Sequence changes in a nanobody facing a mixed greasy and basic surface

The difficulty of this site lay in its mixture of chemistries. Oily side chains suited to burial against a binder sat among several lysines and an arginine, so a good partner had to cover the greasy surface without placing positive charge beside positive charge. The target was the ribonuclease P protein component from Candidatus Parcubacteria bacterium, a protein that in bacteria assists the RNA subunit in maturing transfer RNA. Structures and binding outcomes alike were computed, and none has been tested by experiment.

Target, ribonuclease P protein component: MEKIKRLQRKDFKEVLEKGKTINTSYLVLKYLKQNLPYFRLGILISKKVSKKATERNKIKRRIREIVRLNLPETSQKMDMVFIVIPGIKNEFSILKEKVLRIFEKLKNAE
Binder, starting nanobody: DVQLVESGGGSVQAGGSLRLSCAASGKTSIIYEMGWFRQAPGKEREGVAAGFLFGPITYYADSVKGRFTVSLDNAENTVYLQMNSLKPEDTALYYCAAEGWDLSGDDGGGEITYWGQGTQVTVSS

Predicted complex (target, then binder):
């Protein structure tokens, strides 16, 4: 069974409004605990990160892959919205470092 | 959707200070950036200062660096612009702007900019 699914656009607003926040430099997580048996993932990137849609989509794909492979073990599943901050470097190792830092903080906040 | 209400404009002598404020209301959870633009008569609208609501990231036009400070109150969905050492060339209509996610679209979504009505700043020599 899938451990993570796509967060639908209609559900982003609740996570943004009611979710808790974990910050790192250039990458922010908003998250909201929920009762589904899987995580749901959304990613928001503004044109200020890059004016090229192809680059923004590449960042999204990399973050999705990193998250899928490194999901935290938590007592309750969550809706997660990653927000990419201008200045982020589109390098896989840097994106991975930031995602893993967020997941470490998320586990400690349990 | 999102409504922006500016206040704090007025007239001041060169060297003086003013503080602008702009409160956002409505669907504010989709806003990720708030800031200020200005337009002098006969000039194009230009960005002045902005702040990102998810972190301490700020941006300033070169012409205002060191004199203007943008700050954000996320709890009140309000952006401020502290304008010090004002010069006659700062005279303009100042617009509050907010950028947010357009969540009505498909995956990848769009961005939308909301504008206030503007507040006049006049700096006399």
């Amino acid at each position: 069974m899938e451990k993570i699914k796509r967060l639908q656009r209609k559900d982003f607003k609740e996570v943004l409004e009611k979710g808790k926040t974990i910050n790192t430099s250039y990458l922010v997580l908003k998250y909201l605990k929920q009762n589904l048996p899987y995580f749901r993932l959304g990613i928001l990137i503004s044109k200020k990160v890059s004016k090229k849609a192809t680059e923004r989509n590449k960042i999204k794909r990399r973050i999705r892959e990193i998250v899928r492979l490194n999901l935290p073990e938590t007592s309750q599943k969550m809706d997660m919205v990653f927000i990419v901050i201008p200045g982020i470097k589109n390098e896989f190792s840097i994106l991975k470092e930031k995602v893993l830092r967020i997941f470490e903080k998320l586990k400690n906040a349990e | 959707d999102v409504q922006l209400v500016e206040s704090g404009g007025g007239s001041v002598q060169a060297g003086g200070s003013l503080r602008l404020s702009c409160a956002a209301s409505g669907k504010t959870s989709i806003i990720y950036e708030m800031g200020w633009f200005r337009q002098a008569p006969g000039k194009e609208r230009e960005g002045v200062a902005a702040g990102f609501l998810f972190g301490p990231i700020t941006y300033y036009a070169d012409s205002v660096k060191g004199r203007f400070t943008v700050s954000l109150d996320n709890a009140e969905n309000t952006v401020y612009l502290q304008m010090n050492s004002l010069k006659p060339e700062d005279t303009a209509l100042y617009y509050c702007a907010a950028e947010g996610w357009d969540l009505s679209g498909d995956d990848g979504g769009g961005e939308i900019t909301y504008w206030g009505q503007g507040t006049q700043v006049t700096v006399s020599s």

Residues were numbered sequentially along each chain as shown, not by an antibody scheme. In the starting model, the binder's first loop (CDR1) placed S29 against target L16 and E17, Y32 against S46, and E33 in a salt bridge with K48, while K27 lay near the like-charged K13. From the second loop (CDR2), F52 and I57 reached I85, and F54 covered V28 and I83. The third loop (CDR3) contributed W101 over L44, I45 and S46, L103 against F12 and K13, and two acids, E99 and E111, near K48 and K47. This design was the first parent, the reference against which each variant was compared.

The first variant carried a single mutation in CDR3, E111→D. The glutamate had touched target S46 and K47, and its side chain hydrogen-bonded to the backbone of K47. Predicted binding was unchanged, and the parent was kept. D111 retained the hydrogen bond and the contact with K47 but lost S46, which suggests that the acid group mattered more than the length of the chain carrying it.

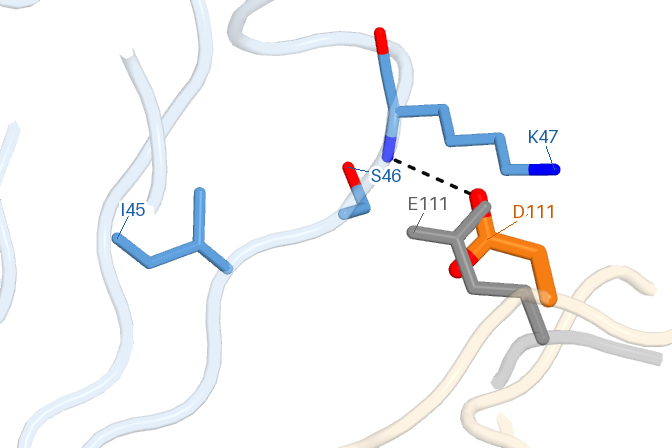
Close-up of E111→D with target residues I45, S46 and K47; the old side chain is gray, the new one orange and the target's residues blue. These views use one predicted model apiece and draw its polar contacts as dashes; the discussion ignores those that don't recur across predictions.

Two CDR1 mutations came next, I30→V and Y32→A. I30 had made only a marginal contact with target L16, whereas Y32 had rested on S46. The pair was predicted to diminish binding by a large margin, so the starting design remained the parent. The variant's placement on the target could not be modeled reliably, so no new contacts can be read. Removing the tyrosine ring was the larger chemical change, but the two effects were not separated.

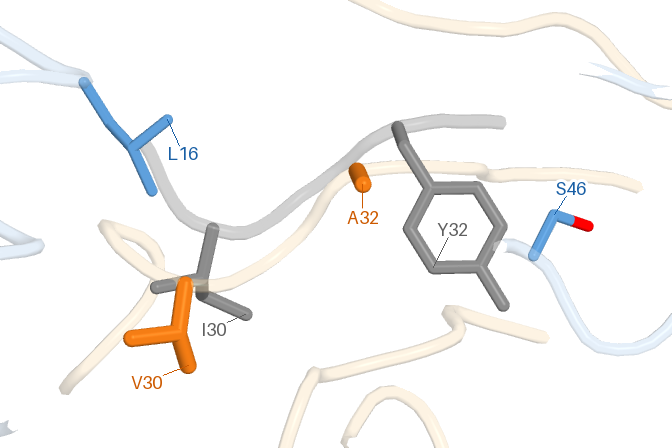
Close-up of I30→V and Y32→A with target residues L16 and S46.

The next variant combined F54→T in CDR2 with E111→L in CDR3. F54 had covered target V28 and I83, and E111 had held the K47 backbone. This combination came out far behind in the prediction, and the parent stood. Again the model gave no dependable placement. A small polar threonine is a poor substitute for an aromatic ring over valine and isoleucine, and leucine cannot make the glutamate's hydrogen bond; either loss could have contributed.

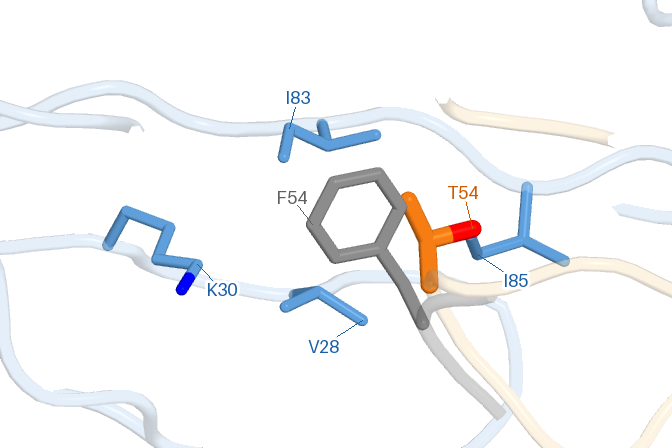
Close-up of F54→T, with the variant laid onto the earlier design's pose and target residues V28, K30, I83 and I85 drawn.

Position 111 was changed again, this time to an aromatic residue, in a variant carrying S29→L and E111→F. S29 had lain against target L16 and E17, and E111 had bonded to the K47 backbone. The calculation disfavored the pair, and the parent did not change. With the binding pose uncertain, the contacts could not explain the result. Phenylalanine, like leucine, lacks the acid's hydrogen-bonding ability, but S29→L changed at the same time and shares any blame.

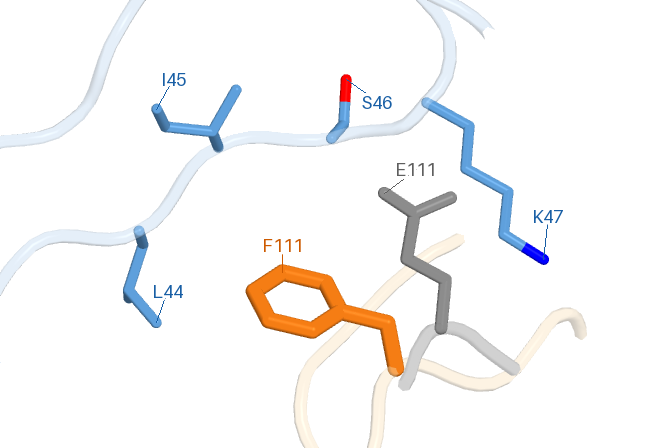
Close-up of E111→F, with the variant laid onto the earlier design's pose and target residues L44, I45, S46 and K47 drawn.

A lone CDR3 mutation, G108→F, then put a large ring where there had been no side chain beyond a hydrogen. The glycine had only grazed target R9. Predicted binding was unchanged, and the parent was retained. F108 now lay against R9 and F12, yet this added contact brought no computed gain. Extra contact area alone was evidently not enough here.

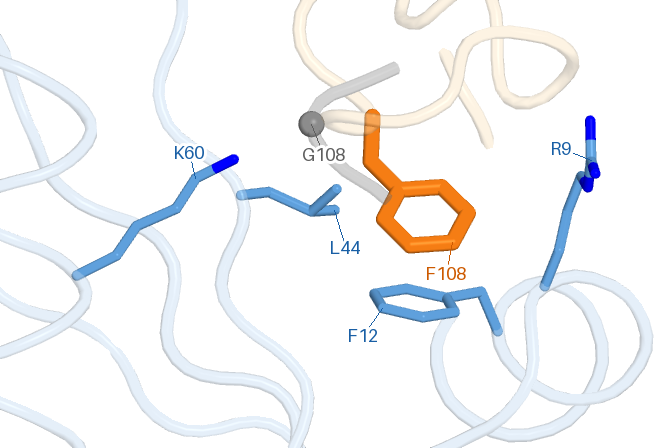
Close-up of G108→F with target residues R9, F12, L44 and K60.

S29→V and F54→L were made together. The serine had touched target L16 and E17, and the phenylalanine V28 and I83. The variant was computed to be unfavorable, leaving the parent in place. No trustworthy set of new contacts was available. Leucine is greasy but lacks an aromatic ring, so its poorer match to F54 is one possible reason; the valine at position 29 is another candidate.

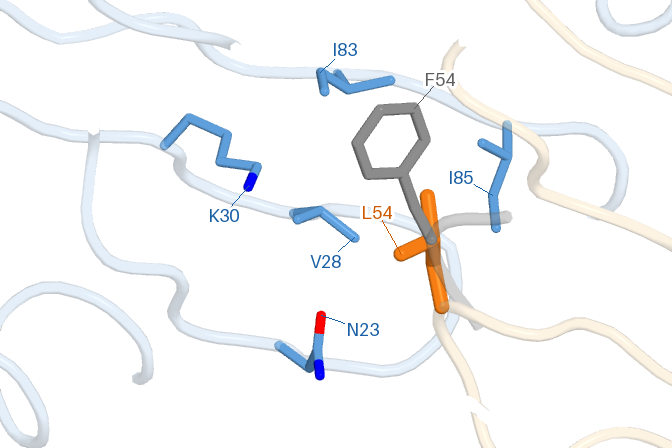
Close-up of F54→L with target residues N23, V28, K30, I83 and I85.

The following variant kept an aromatic ring at position 54, with F54→Y, while L103→I altered CDR3. F54 had contacted target V28 and I83, and L103 had contacted F12 and K13. Predicted binding was reduced, and the parent was unchanged. The modeled placement was unreliable, and both mutations were conservative, so the contacts offered no explanation and neither change could be singled out.

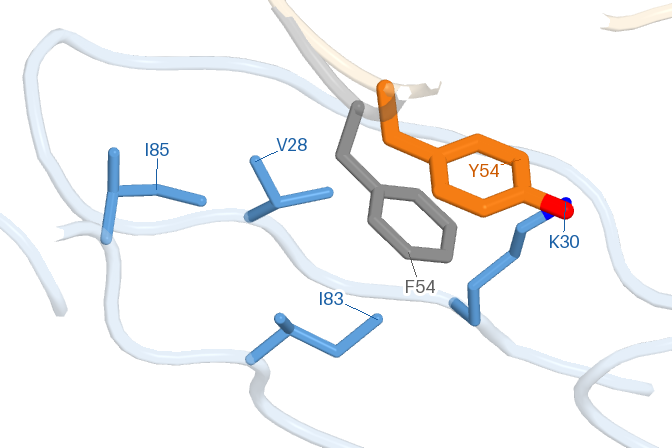
Close-up of F54→Y, with the variant laid onto the earlier design's pose and target residues V28, K30, I83 and I85 drawn.

Y32 was then changed by itself, to histidine. The parent's tyrosine had rested on target S46. Y32→H was predicted to boost binding, and the variant became the new parent. The contacts did not account for this: H32 only grazed S46, and the binder's E99 lost its salt bridge with K48. Histidine keeps a ring that is smaller and more polar than tyrosine's, but why that should have helped remained unclear.

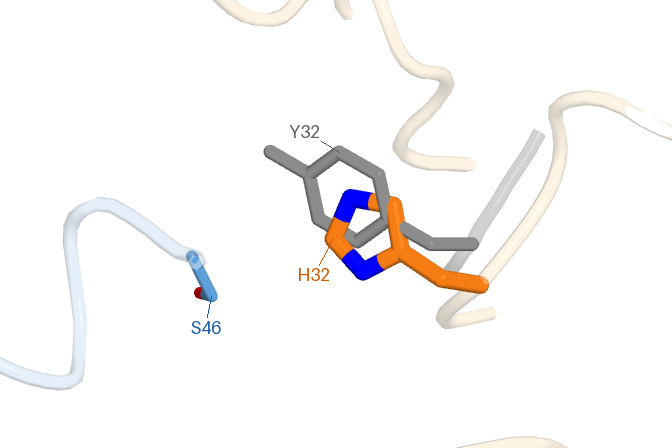
Close-up of Y32→H with target residue S46.

Against this H32 parent, two CDR3 mutations were combined, W101→L and S104→G. W101 had covered target L44, I45, S46 and I83, and the backbone of S104 had hydrogen-bonded to R9. The variant came out far behind in the prediction, so the H32 design was kept. Its pose could not be trusted. Leucine offers much less surface than tryptophan's broad ring system, a plausible source of the loss, although the glycine's share was not isolated.

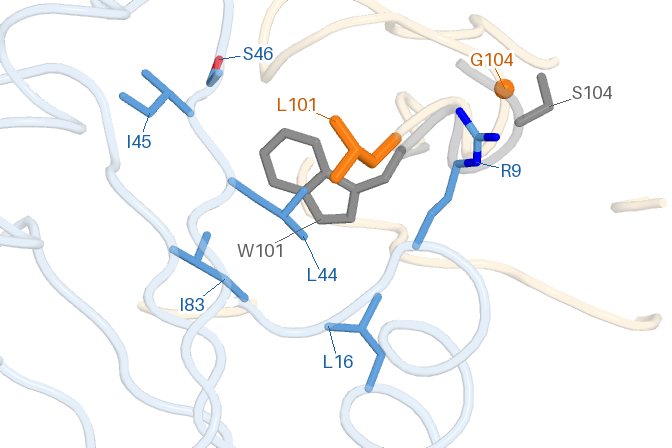
Close-up of W101→L and S104→G, with the variant laid onto the earlier design's pose and target residues R9, L16, L44, I45, S46 and I83 drawn.

In CDR2, F52→W exchanged one aromatic residue for a larger one. F52 had lain against target I85 and P86. Predicted binding was unchanged, and the H32 parent remained. W52 kept both contacts and added S46; elsewhere, E99 regained its salt bridge with K48 while I57 lost contact with target Y26. A likely reading is that phenylalanine already served this greasy patch well enough.

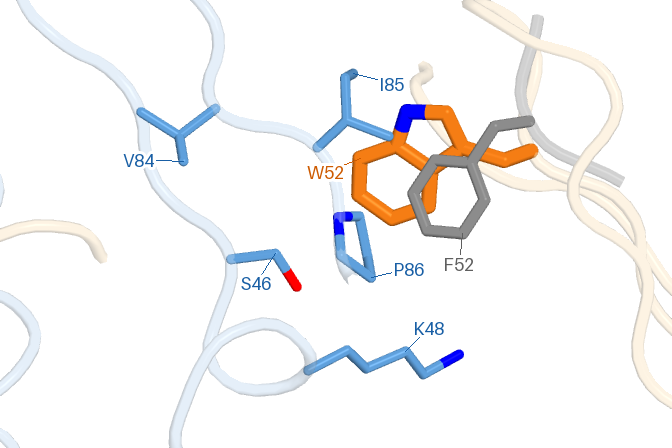
Close-up of F52→W with target residues S46, K48, V84, I85 and P86.

L103→K placed a positive charge in CDR3, where the leucine had touched target F12 and K13. It was predicted to diminish binding severely, and the parent was not replaced. The binder shifted in the model: F37, F52 and F54 gained contacts with K48, I83 and L16 respectively, but S29 lost L16 and E17, and K27 moved away from K13. K103 retained only a backbone hydrogen bond to R9. Charge was probably unwelcome at a position that had met a phenylalanine and lay near basic residues.

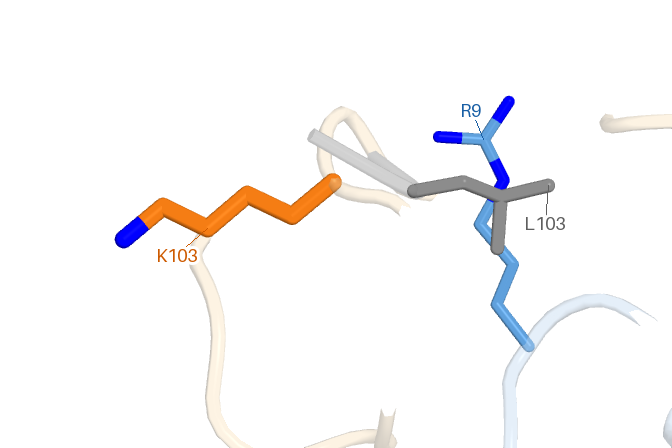
Close-up of L103→K, with the old binder laid onto the new pose and target residue R9 drawn.

I57→F enlarged a CDR2 side chain that had touched target Y26 and I85. The calculation put it level with the parent, which was therefore retained. F57 met P86 instead of the two earlier partners. One greasy contact seems to have stood in for others, leaving little net effect.

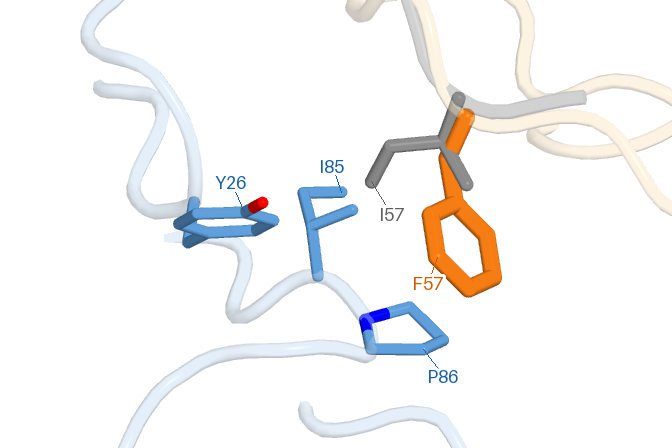
Close-up of I57→F with target residues Y26, I85 and P86.

K27→Q in CDR1 was then joined to F54→Y in CDR2. K27 had sat close to the like-charged target K13, and F54 had covered V28, K30 and I83. The pair was favored by the calculation and became the parent. Q27 rested against K13 without the charge clash, while Y54 kept the phenylalanine's contacts and added I85, although F52 lost I85. Relief of repulsion is a reasonable inference, but the two contributions were not separated.

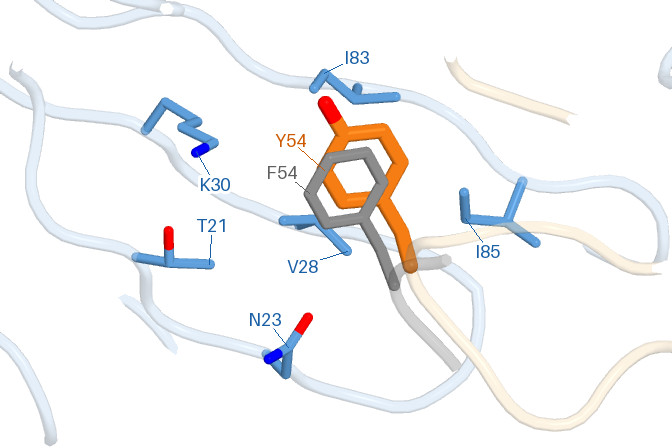
Close-up of F54→Y with target residues T21, N23, V28, K30, I83 and I85.

Two serines were next introduced in CDR2, Y54→S and I57→S. Y54 had reached target V28, K30, I83 and I85, and I57 had reached Y26 and I85. The variant was computed to be unfavorable, and the parent with Q27 and Y54 was kept. S54 held only V28, and S57 scarcely met I85. Small polar side chains probably left too much of the greasy surface uncovered, though the pair does not show which loss counted more.

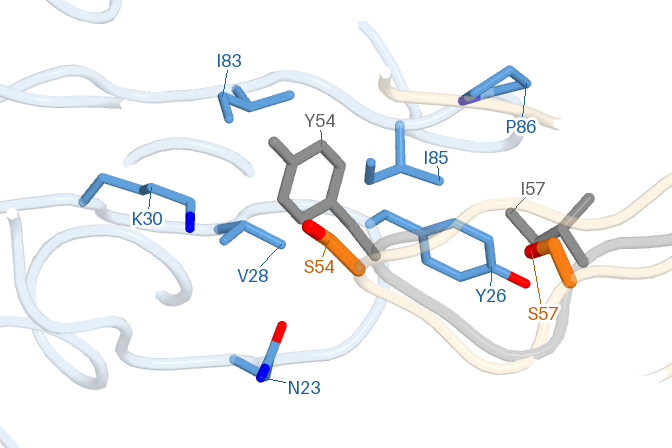
Close-up of Y54→S and I57→S with target residues N23, Y26, V28, K30, I83, I85 and P86.

W101→I and G108→E were combined in CDR3. The tryptophan had covered target L44, I45, S46 and I83; the glycine had only grazed K60. Predicted binding was reduced by a large margin, and the parent stayed as it was. No reliable pose emerged. Isoleucine, like the leucine tried earlier, cannot replace the tryptophan's broad aromatic surface, but here too a second mutation clouded the comparison.

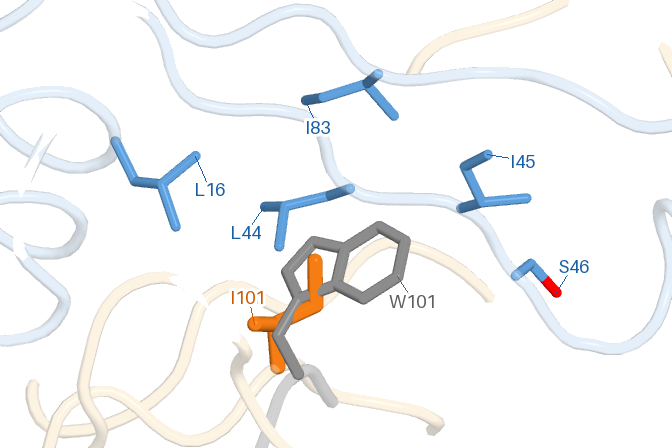
Close-up of W101→I, with the variant laid onto the earlier design's pose and target residues L16, L44, I45, S46 and I83 drawn.

L103→F tested an aromatic ring where leucine had touched target F12 and K13. Predicted binding was unchanged, so the parent kept its leucine. F103 reached R9, F12, K13, L16 and L44, but W101 lost its contact with I83. The broader local contact may have been offset by that loss.

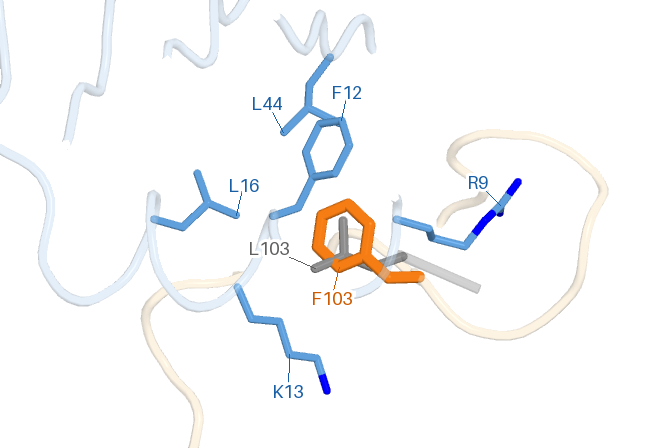
Close-up of L103→F with target residues R9, F12, K13, L16 and L44.

G108→P replaced a flexible residue with a rigid one. The glycine had only grazed target K60. The variant was neither favored nor disfavored by the calculation, and the parent remained. P108 made a backbone hydrogen bond to K60 and F52 regained I85, while E111 lost a hydrogen bond to S46. These gains and losses may simply have balanced.

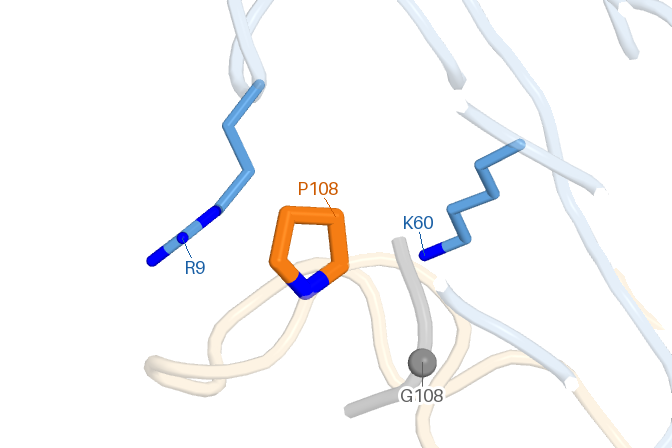
Close-up of G108→P, with the old binder laid onto the new pose and target residues R9 and K60 drawn.

A basic side chain entered CDR2 with Y54→R, accompanied by I57→V. Y54 had covered target V28, K30, I83 and I85, and I57 had touched Y26 and I85. Predicted binding was unchanged, and the parent was kept. R54 touched T21 and V28 but lay close to the like-charged K30, while V57 had no steady contact with the target. The long arginine perhaps kept enough contact to offset the awkward charge, though the paired change leaves this uncertain.

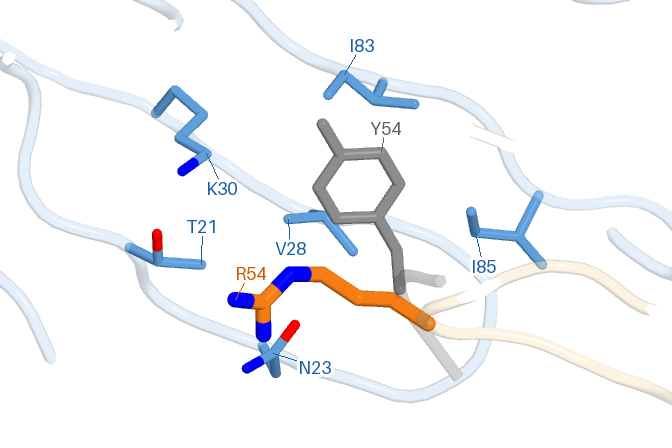
Close-up of Y54→R with target residues T21, N23, V28, K30, I83 and I85.

S29→Y in CDR1 was paired with G55→A in CDR2. S29 had touched target L16 and E17, and G55 had no steady contact. The variant was predicted to boost binding and replaced the parent. Y29 kept both contacts and added K13, A55 grazed I85, and L103 lost K13. Tyrosine's ring and hydroxyl suit a patch that is part greasy and part charged, which may explain the gain, but the alanine's share was not isolated.

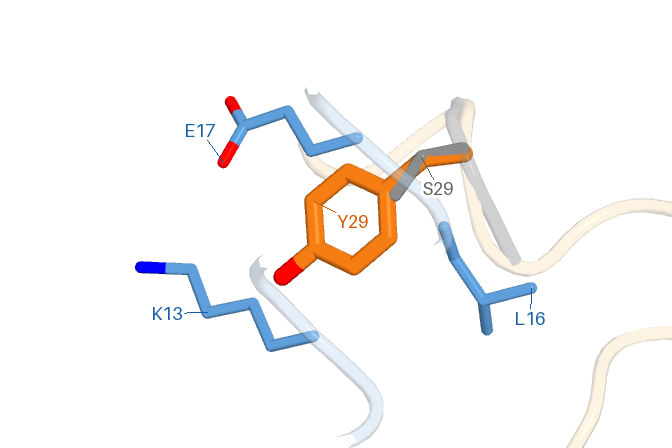
Close-up of S29→Y with target residues K13, L16 and E17.

This variant was the best design overall, with predicted binding far stronger than that of the starting nanobody. It carried K27→Q, S29→Y, Y32→H, F54→Y and G55→A.

Final nanobody: DVQLVESGGGSVQAGGSLRLSCAASGQTYIIHEMGWFRQAPGKEREGVAAGFLYAPITYYADSVKGRFTVSLDNAENTVYLQMNSLKPEDTALYYCAAEGWDLSGDDGGGEITYWGQGTQVTVSS

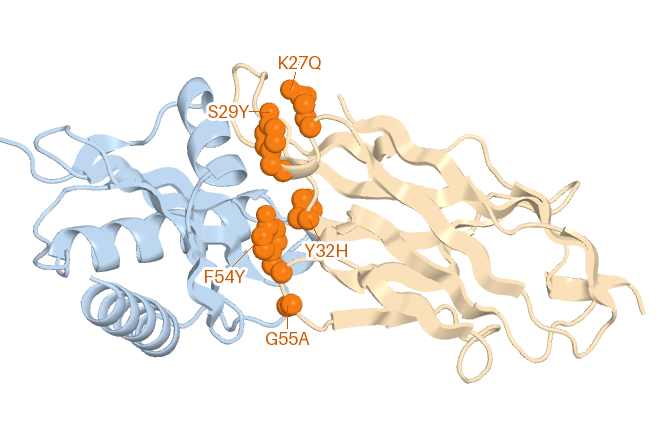
The whole final complex, with the target in pale blue, the binder in pale orange and the side chains that differ from the start as orange spheres.

Taken together, the predictions favor a binder that covers the target's greasy patches with broad side chains and meets its basic edge with acids. W101 carried the contact with L44, I45, S46 and I83; both smaller replacements accompanied large predicted losses, always with a second mutation. Position 54 favored an aromatic residue over V28, K30 and I83, although arginine was tolerated in one pair. Position 103 called for an uncharged, greasy side chain near F12 and L16: phenylalanine matched leucine, while lysine alone was severely unfavorable. An aromatic residue also sufficed at position 52. Position 111 suited an acid able to hold the K47 backbone, and E33 paired with K48 in the final model, though it was never varied. At position 29, tyrosine appeared in a favored pair, whereas leucine and valine appeared in disfavored ones. Histidine was the favored choice at position 32, for reasons the contacts left open. The predictions advise against lysine at position 103, against small replacements for W101, and against serines at 54 and 57 together; a lysine at 27, facing K13, also looks best avoided. Position 108 accepted phenylalanine or proline without gain, a reminder that added contact does not by itself promise stronger predicted binding.